Scientist: Which surface of the target, a quercetin dioxygenase-like cupin family protein, does this nanobody cover?

Target sequence: MPHVESALRSASEEAAAHEKGRSAHLLIHDGPLRQTIIALQAGHVLAEHNSPPAASMYLLRGRVRVTGQDDSEVTQGQIVALTHVRHGVEALEDSVFLLTTVTSQSGESHGDSPESGHQH

Starting nanobody sequence: DVQLVESGGGLVQAGGSLRLSCAASGFTVSKSVMYWGRQAPGKGREWVSDIDTFESRTYYASSVKGRFTISRDNAKNTLYLQMNNLKPEDTALYYCVKLTLEGLHWVEVWGQGTQVTVSS

Backbone model:
Amino acid sequence: MPHVESALRSASEEAAAHEKGRSAHLLIHDGPLRQTIIALQAGHVLAEHNSPPAASMYLLRGRVRVTGQDDSEVTQGQIVALTHVRHGVEALEDSVFLLTTVTSQSGESHGDSPESGHQH
Amino acid sequence: DVQLVESGGGLVQAGGSLRLSCAASGFTVSKSVMYWGRQAPGKGREWVSDIDTFESRTYYASSVKGRFTISRDNAKNTLYLQMNNLKPEDTALYYCVKLTLEGLHWVEVWGQGTQVTVSS
């Protein structure tokens, strides 16, 4: 069983040591469902990108701004849906969040490939 | 350039064993989320097993659990799949897959595959 607290601590340390100020650890990979611990140091940005079909962010530590449509701030303990628009993430302080994504909604088994275009 | 080259497939009798290899270049296997997938004739792609970067945890599809073992050799930058007690239903083209997080979206890179054929 994944231990979220251990993953948070490891991701934070790795991001602090990394020259690009970020780290990601995929905790759950179950077909289209992915759950990822992401650490992002203050001032660093994950650039705007097309959103997967469904996504949410649960902020475990720190504070981020979700850029794109509303530029809302997310603080520790908040969970927000990230829906069908381009989103970026700016860390306003050293932050760690749990990103939940669904990559495809086809009826195929695990490991769907994005070559079909809708896997976008 | 990211490249994934699978090898080790072949024809084997039921009950036999094979070890698949995925030689990686252009990235570091130990720092990447990777998995094995397969595609049987006339079927969709199926997730088989993955290994994460956090604590090197391993996960298996129920159909292969207890028979297959995923591993990696960081010195050789290679991912492995040890397949024991093979069954005719394991016949498939086996793929090594690398996952990369770009923004908030996981992107998959697939190898060309190595054929495994299990005769009864």
């Amino acid at each position: 069983m994944p231990h979220v607290e251990s993953a948070l601590r490891s991701a934070s340390e790795e991001a602090a040591a990394h020259e690009k100020g970020r780290s990601a650890h995929l905790l759950i990979h179950d077909g289209p469902l992915r759950q990822t611990i992401i650490a992002l140091q203050a001032g660093h940005v994950l650039a705007e990108h097309n959103s997967p079909p469904a996504a949410s962010m649960y902020l475990l530590r720190g504070r981020v701004r979700v850029t794109g449509q509303d530029d809302s701030e997310v603080t520790q303990g908040q969970i927000v849906a990230l829906t069908h628009v381009r989103h970026g993430v700016e860390a306003l302080e050293d932050s760690v969040f749990l990103l939940t994504t669904v990559t495809s909604q086809s009826g195929e088994s695990h490991g769907d490939s994005p070559e079909s275009g809708h896997q976008h | 350039d990211v490249q994934l080259v699978e090898s080790g497939g072949g024809l084997v009798q039921a009950g036999g064993s094979l070890r698949l290899s995925c030689a990686a270049s252009g990235f570091t296997v130990s720092k990447s989320v990777m998995y094995w997938g397969r595609q049987a004739p006339g079927k969709g792609r199926e997730w088989v097993s993955d290994i994460d970067t956090f604590e090197s945890r391993t996960y298996y599809a129920s159909s292969v659990k207890g028979r297959f073992t995923i591993s990696r050799d960081n010195a050789k930058n290679t991912l492995y799949l040890q397949m024991n007690n093979l069954k005719p239903e394991d016949t498939a083209l086996y793929y090594c897959v690398k996952l990369t997080l770009e923004g908030l979206h996981w992107v998959e890179v697939w190898g060309q595959g190595t054929q495994v054929t299990v005769s009864s």

Colleague: Mostly a patch of strands with a helix alongside. Numbering runs sequentially along each chain, without an antibody scheme. The binder's CDR1 and CDR2 loops meet target H25, L26 and H29, with binder F54 reaching the helix. In CDR3, L104 lies against target V89 and L99, W106 covers target L26, R34 and T36, and E108 forms a salt bridge with target R34. All structures and outcomes here are computed predictions, untested by experiment.

Scientist: What happens with D52→F and E55→R in CDR2?

Colleague: The mutant ranks about level with the starting design, which stays. Where D52 only grazes target L26, phenylalanine lies along L26, L27, I28 and H29. Arginine turns a faint contact with target S6 into a hydrogen bond, and the pose shifts. The added contacts do not explain the unchanged ranking.

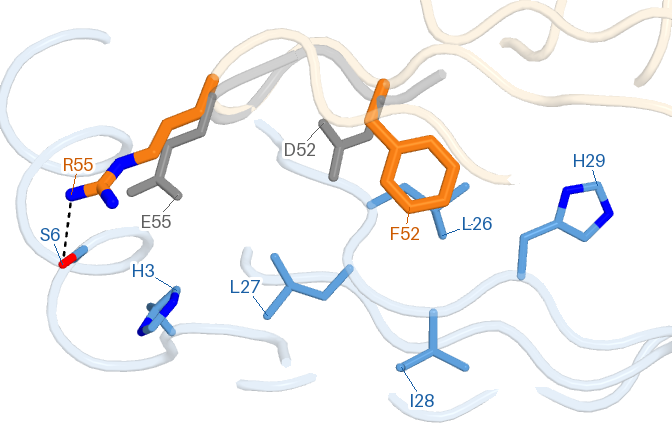
D52→F and E55→R, with old side chains gray and new ones orange, near target S6 and L26 to H29 in blue. Here and below, any dashes link polar atoms that lie close in one sampled model; only those that persist from model to model count as bonds in the text.

Scientist: And V33→I with L104→K?

Colleague: Predicted affinity decreases. Originally V33 touches target L26, and L104 touches target V89 and L99, but the mutant cannot be placed reliably. A charge on that nonpolar patch may be costly, though either mutation could be responsible.

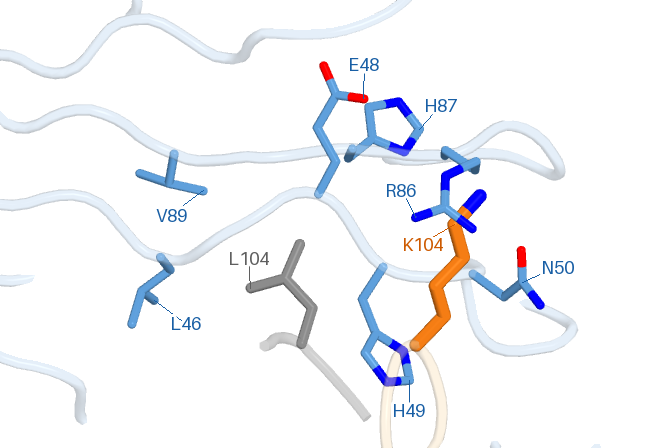
L104→K overlaid on the earlier pose, near target L46, E48, H87 and V89.

Scientist: What about D52→S with E55→R?

Colleague: It ranks lower than the start. The original side chains only brush target L26 and S6, and the mutant's pose is uncertain, so contacts cannot explain the drop.

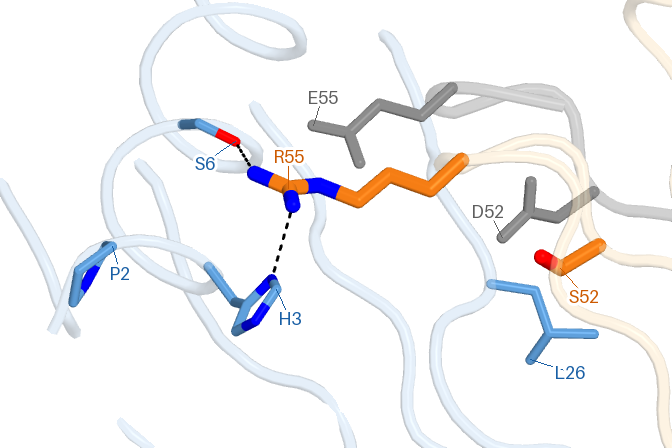
D52→S and E55→R beside target P2, H3, S6 and L26.

Scientist: How does D52→F do alone?

Colleague: The modelled interaction gets stronger, making this the best design so far. The ring again spans target L26 to H29, probably suiting that largely hydrophobic stretch better than a short, charged aspartate. As the pose shifts, binder F54 trades target S10 for L27. In the earlier pairing, E55→R apparently cancels this benefit.

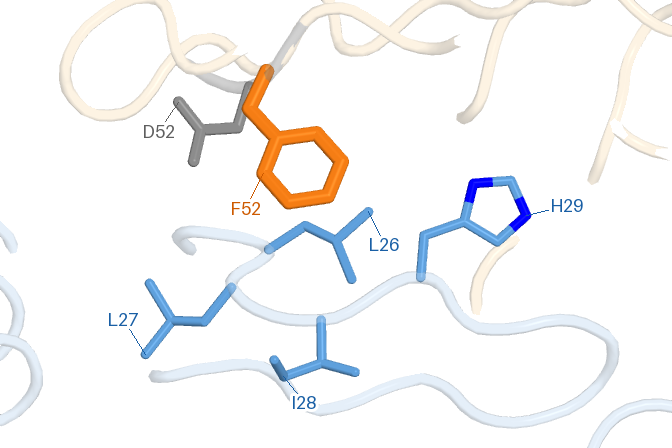
D52→F with target L26, L27, I28 and H29.

Scientist: With F52 carried forward, what does R57→T do?

Colleague: The ranking hardly moves, so arginine stays. This CDR2 residue only skims target H3, and threonine finds no lasting partner. Binder D50 gains packing against target H29, without evident benefit.

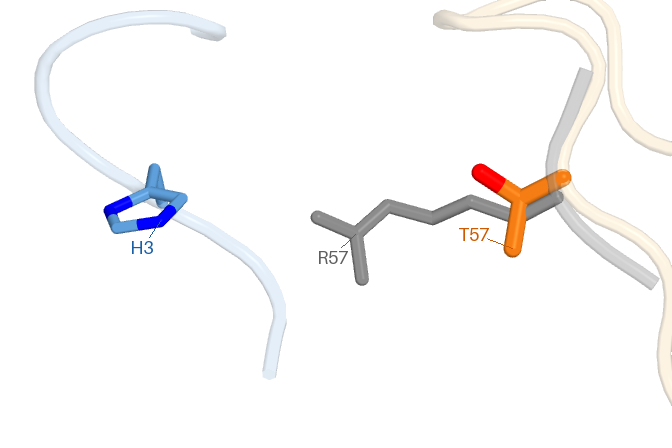
R57→T near target H3.

Scientist: What comes of F52→S together with W106→Y?

Colleague: Predicted affinity falls sharply, and no dependable pose emerges. The pair replaces both the ring along target L26 to H29 and the tryptophan that covers target L26 and R34 and hydrogen-bonds to T36. This mutant alone cannot separate their effects.

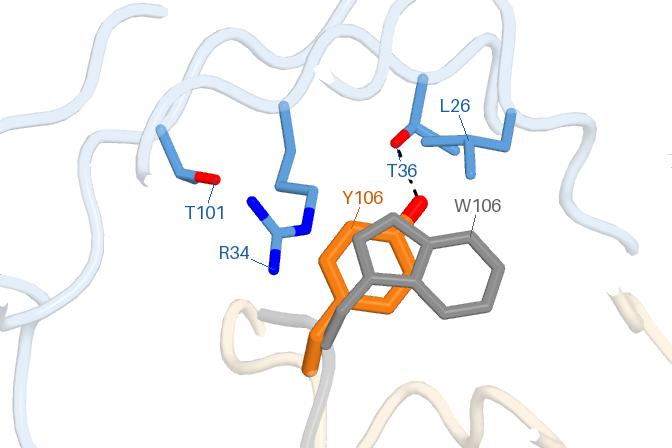
W106→Y from the paired mutations, with target L26, R34, T36 and T101.

Scientist: And W106→Y by itself?

Colleague: It ranks about the same, and tryptophan is retained. Tyrosine preserves the packing against target L26 and R34 and the hydrogen bond to T36. Binder F52 loses target I28, and the backbone of binder L104 loses a hydrogen bond to target E48. Since this swap is tolerated, F52→S is the likelier cause of the preceding fall.

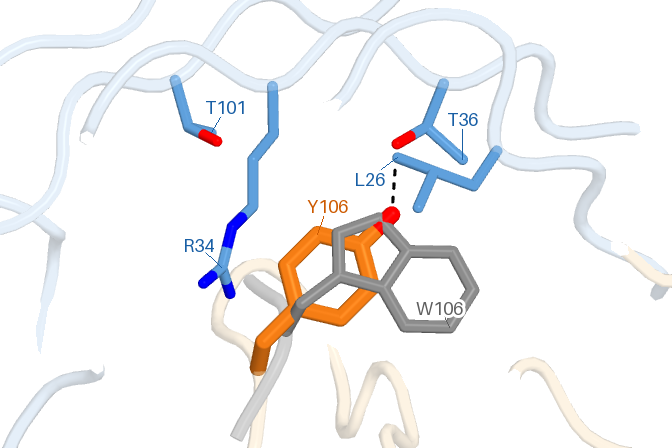
W106→Y alone, with target L26, R34, T36 and T101.

Scientist: What does E102→D do in CDR3?

Colleague: The modelled interaction is essentially unchanged, so E102 remains. Glutamate scarcely reaches target E48, whereas aspartate rests against target H49 and hydrogen-bonds to it. In the shifted pose, binder L104 loses its backbone bond to target E48, perhaps offsetting that gain.

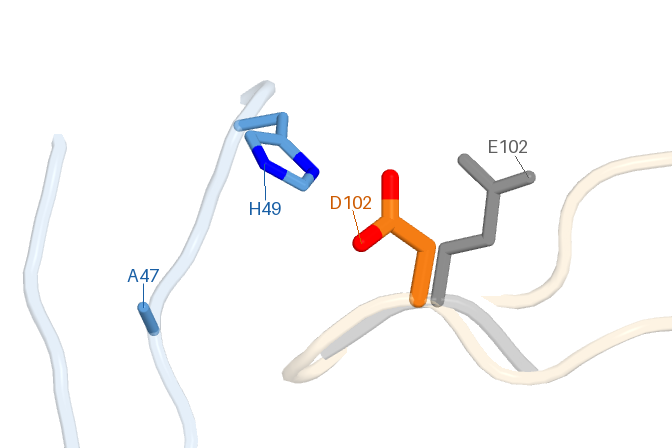
E102→D beside target A47 and H49.

Scientist: How about F52→Y with L104→G?

Colleague: That mutant ranks far lower, and its placement is unreliable. Glycine removes the side chain lying against target V89, F97 and L99 and may loosen CDR3. Tyrosine also adds a hydroxyl beside target L26 to H29, so the loss cannot be assigned to one mutation.

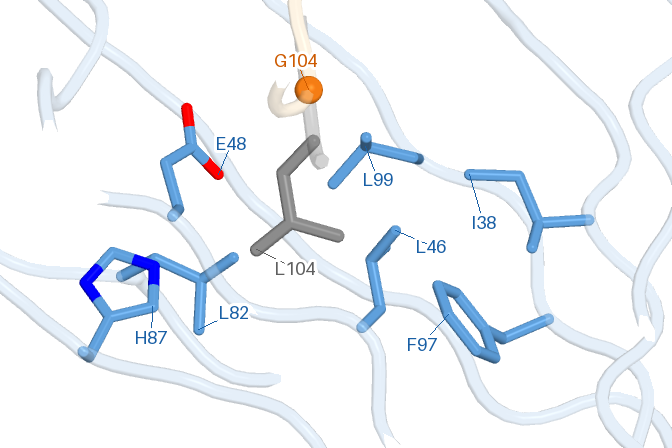
L104→G among target I38, L46, E48, F97 and L99.

Scientist: What happens with R57→Y?

Colleague: Predicted affinity holds steady, and the mutation is not kept. Instead of brushing target H3, tyrosine packs against target M1 and P2 and hydrogen-bonds to the M1 backbone. The pose shifts, bringing binder F54 onto target S10 and binder L99 onto target H29. Chain ends are often mobile, so contacts at the target's tip may be worth little.

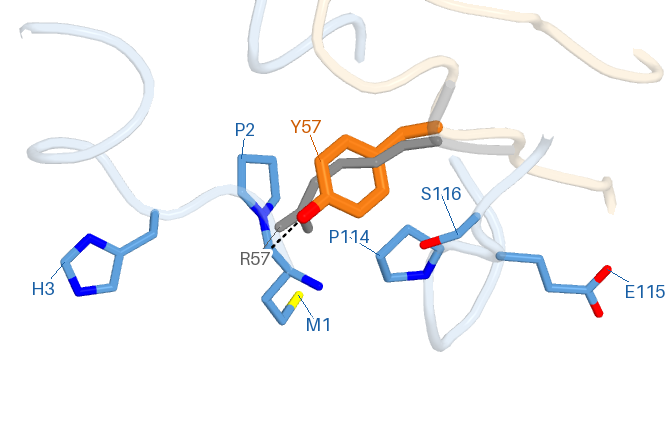
R57→Y near target M1, P2 and H3.

Scientist: And F52→Y on its own?

Colleague: The modelled interaction gets weaker. Tyrosine still covers target L26 to H29 and even hydrogen-bonds to the H29 backbone, but the pose moves and binder F54 loses target L27. Accommodating the hydroxyl may cost more than its bond returns. The steeper drop with L104→G suggests that the leucine matters too.

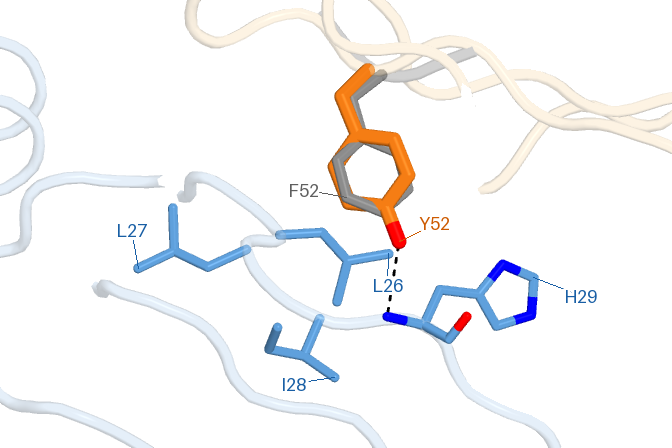
F52→Y alongside target L26, L27, I28 and H29.

Scientist: What does W106→N do?

Colleague: It brings a large decrease in predicted affinity, with no trustworthy pose. Asparagine can form hydrogen bonds, but is probably too small to replace tryptophan across target L26, R34 and T36. Given that tyrosine is tolerated, a broad aromatic face seems to be what counts.

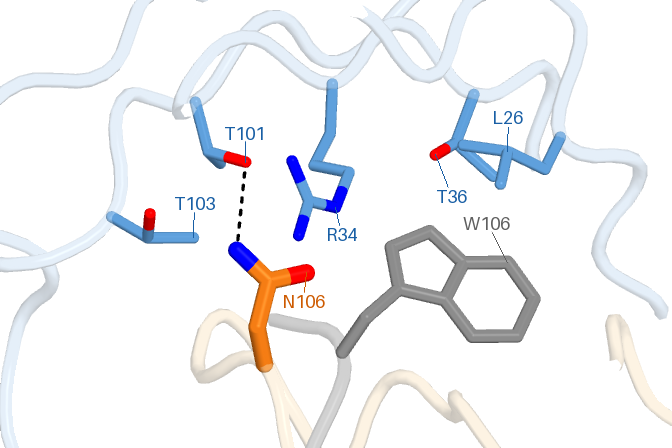
W106→N with target L26, R34, T36, T101 and T103.

Scientist: How does R57→L fare with E108→D?

Colleague: The pair ranks higher and joins F52 in the best design so far. Leucine settles against target P2, replacing arginine's faint touch on H3, while the shorter acid keeps the salt bridge to target R34. The pose adjusts: binder W110 meets the target's own E108, and binder L101 leaves target I38. Either mutation, or both, could supply the gain.

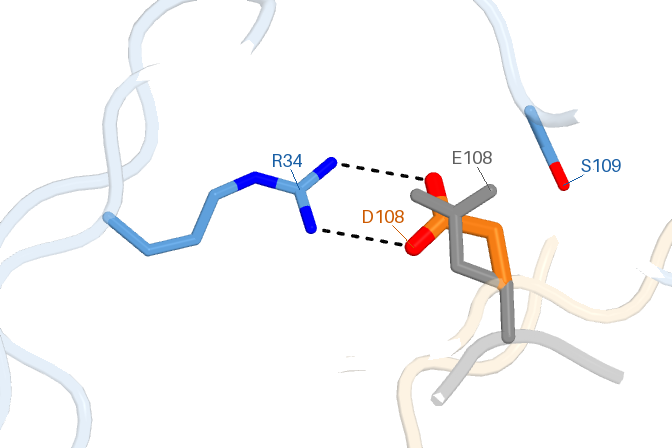
Binder E108→D near target R34 and S109.

Scientist: What about S32→A in CDR1?

Colleague: There is no appreciable change in rank, and serine stays. Neither side chain makes persistent contact with the target, which probably explains the indifference.

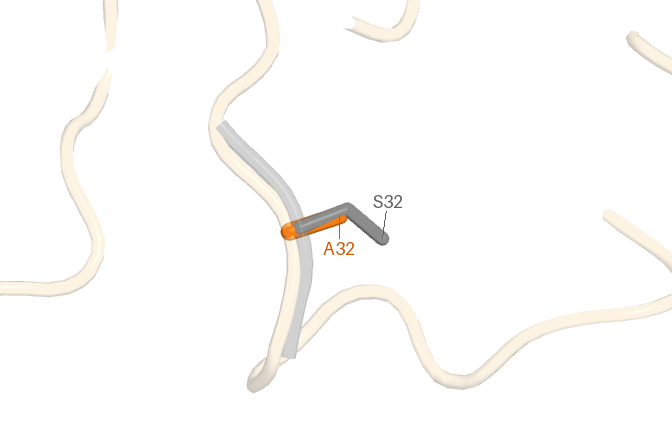
S32→A, with no target residue close enough to draw.

Scientist: And F54→I in CDR2?

Colleague: The modelled interaction becomes much weaker. Phenylalanine bridges S6 and A7 on the target's helix and H25 and L27 on its strand. Isoleucine keeps only A7 and H25, suggesting that hydrophobic character without the ring's reach is insufficient.

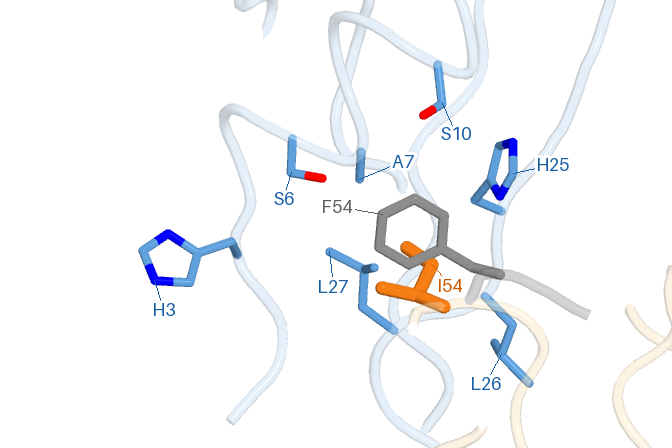
F54→I among target S6, A7, S10, H25 and L27.

Scientist: What is the effect of V33→D?

Colleague: Predicted affinity increases, and D33 is carried forward. Like valine, aspartate lies against target L26, so the local contact offers no clear reason. The shifted pose may contribute: binder D50 gains packing with target H29 and binder L101 regains target I38, while binder F52 and W110 lose target I28 and E108, respectively.

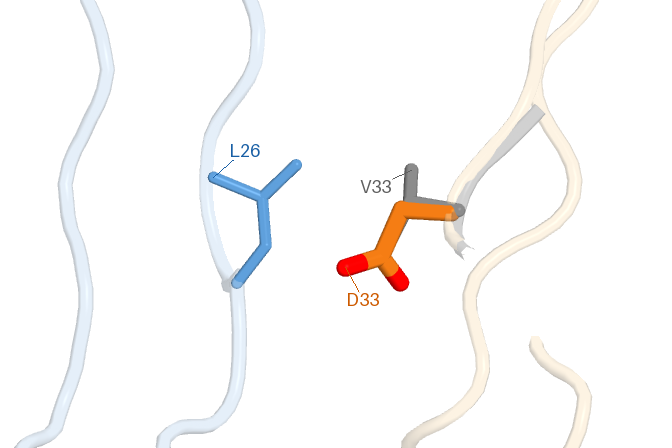
V33→D beside target L26.

Scientist: What happens with T53→R and E55→R?

Colleague: This mutant ranks higher and becomes the best design so far. T53 has no stable partner at this stage, but R53 forms a salt bridge with target E14 and hydrogen-bonds to target H25 and the A24 backbone. R55, like glutamate, merely grazes target S6. With the pose shifting, binder L99 meets target H29, and binder W106 moves its hydrogen bond from target T36 to T101 and reaches T103. The contacts point toward R53, whose long, positive side chain suits those polar partners, but no mutant isolates it.

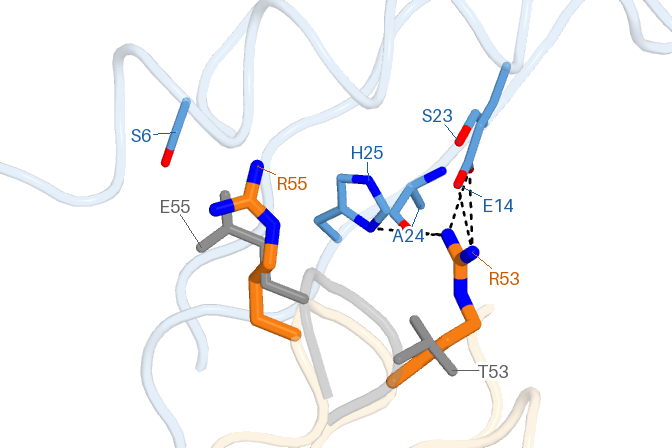
T53→R and E55→R with target S6, E14, S23, A24 and H25.

Scientist: And F52→M?

Colleague: Predicted affinity goes down, so phenylalanine stays. The ring touches target L26, L27 and H29, whereas methionine holds only L26, probably because a flexible chain covers this stretch less well. Binder L99 loses target H29, and binder W106 leaves target T103 and returns its hydrogen bond to T36.

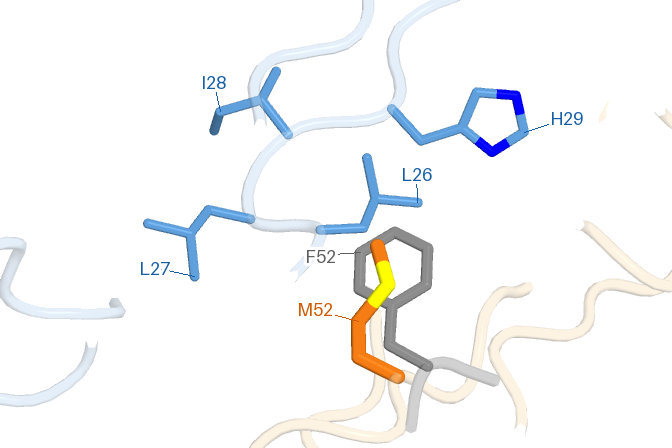
F52→M next to target L26, L27, I28 and H29.

Scientist: Which design comes out best overall?

Colleague: The one carrying V33→D, D52→F, T53→R, E55→R, R57→L and E108→D. It ranks far above the start, and its interface is predicted with confidence.

Final sequence: DVQLVESGGGLVQAGGSLRLSCAASGFTVSKSDMYWGRQAPGKGREWVSDIFRFRSLTYYASSVKGRFTISRDNAKNTLYLQMNNLKPEDTALYYCVKLTLEGLHWVDVWGQGTQVTVSS

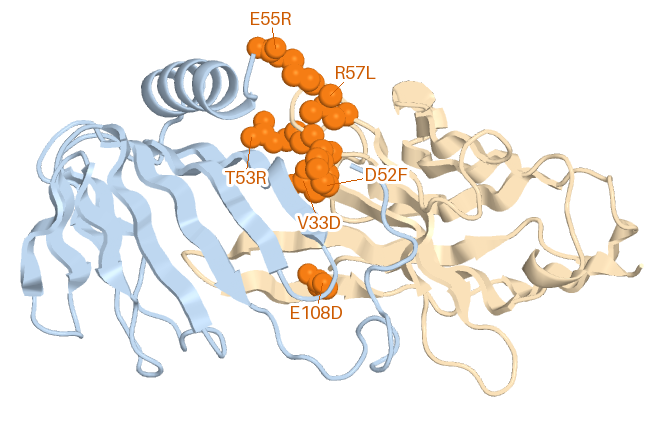
The whole final complex, with the target pale blue, the binder pale orange and side chains that differ from the start as orange spheres.

Scientist: So what does this target want from a binder?

Colleague: The predictions favor aromatic side chains around the target strand from H25 to H29. At binder position 52, phenylalanine does better than aspartate, tyrosine or methionine. At 54, phenylalanine links that strand to the helix, and 106 suits tryptophan or tyrosine over target L26 and R34. Leucine at binder 104 appears to suit the nonpolar patch of target V89, F97 and L99.

Around that core, the favored design has R53 facing target E14, D108 facing target R34 and L57 near the target's N-terminus, although each arrives in a pair of mutations. Aspartate is preferred to valine at binder 33 for unclear reasons, while the single changes at 32, 57 and 102 make little difference. The predictions argue against giving up the rings at 52, 54 and 106, and more tentatively against lysine or glycine at 104. They also caution against choosing a mutation just for an extra hydrogen bond, which can leave the modelled interaction unchanged or weaker.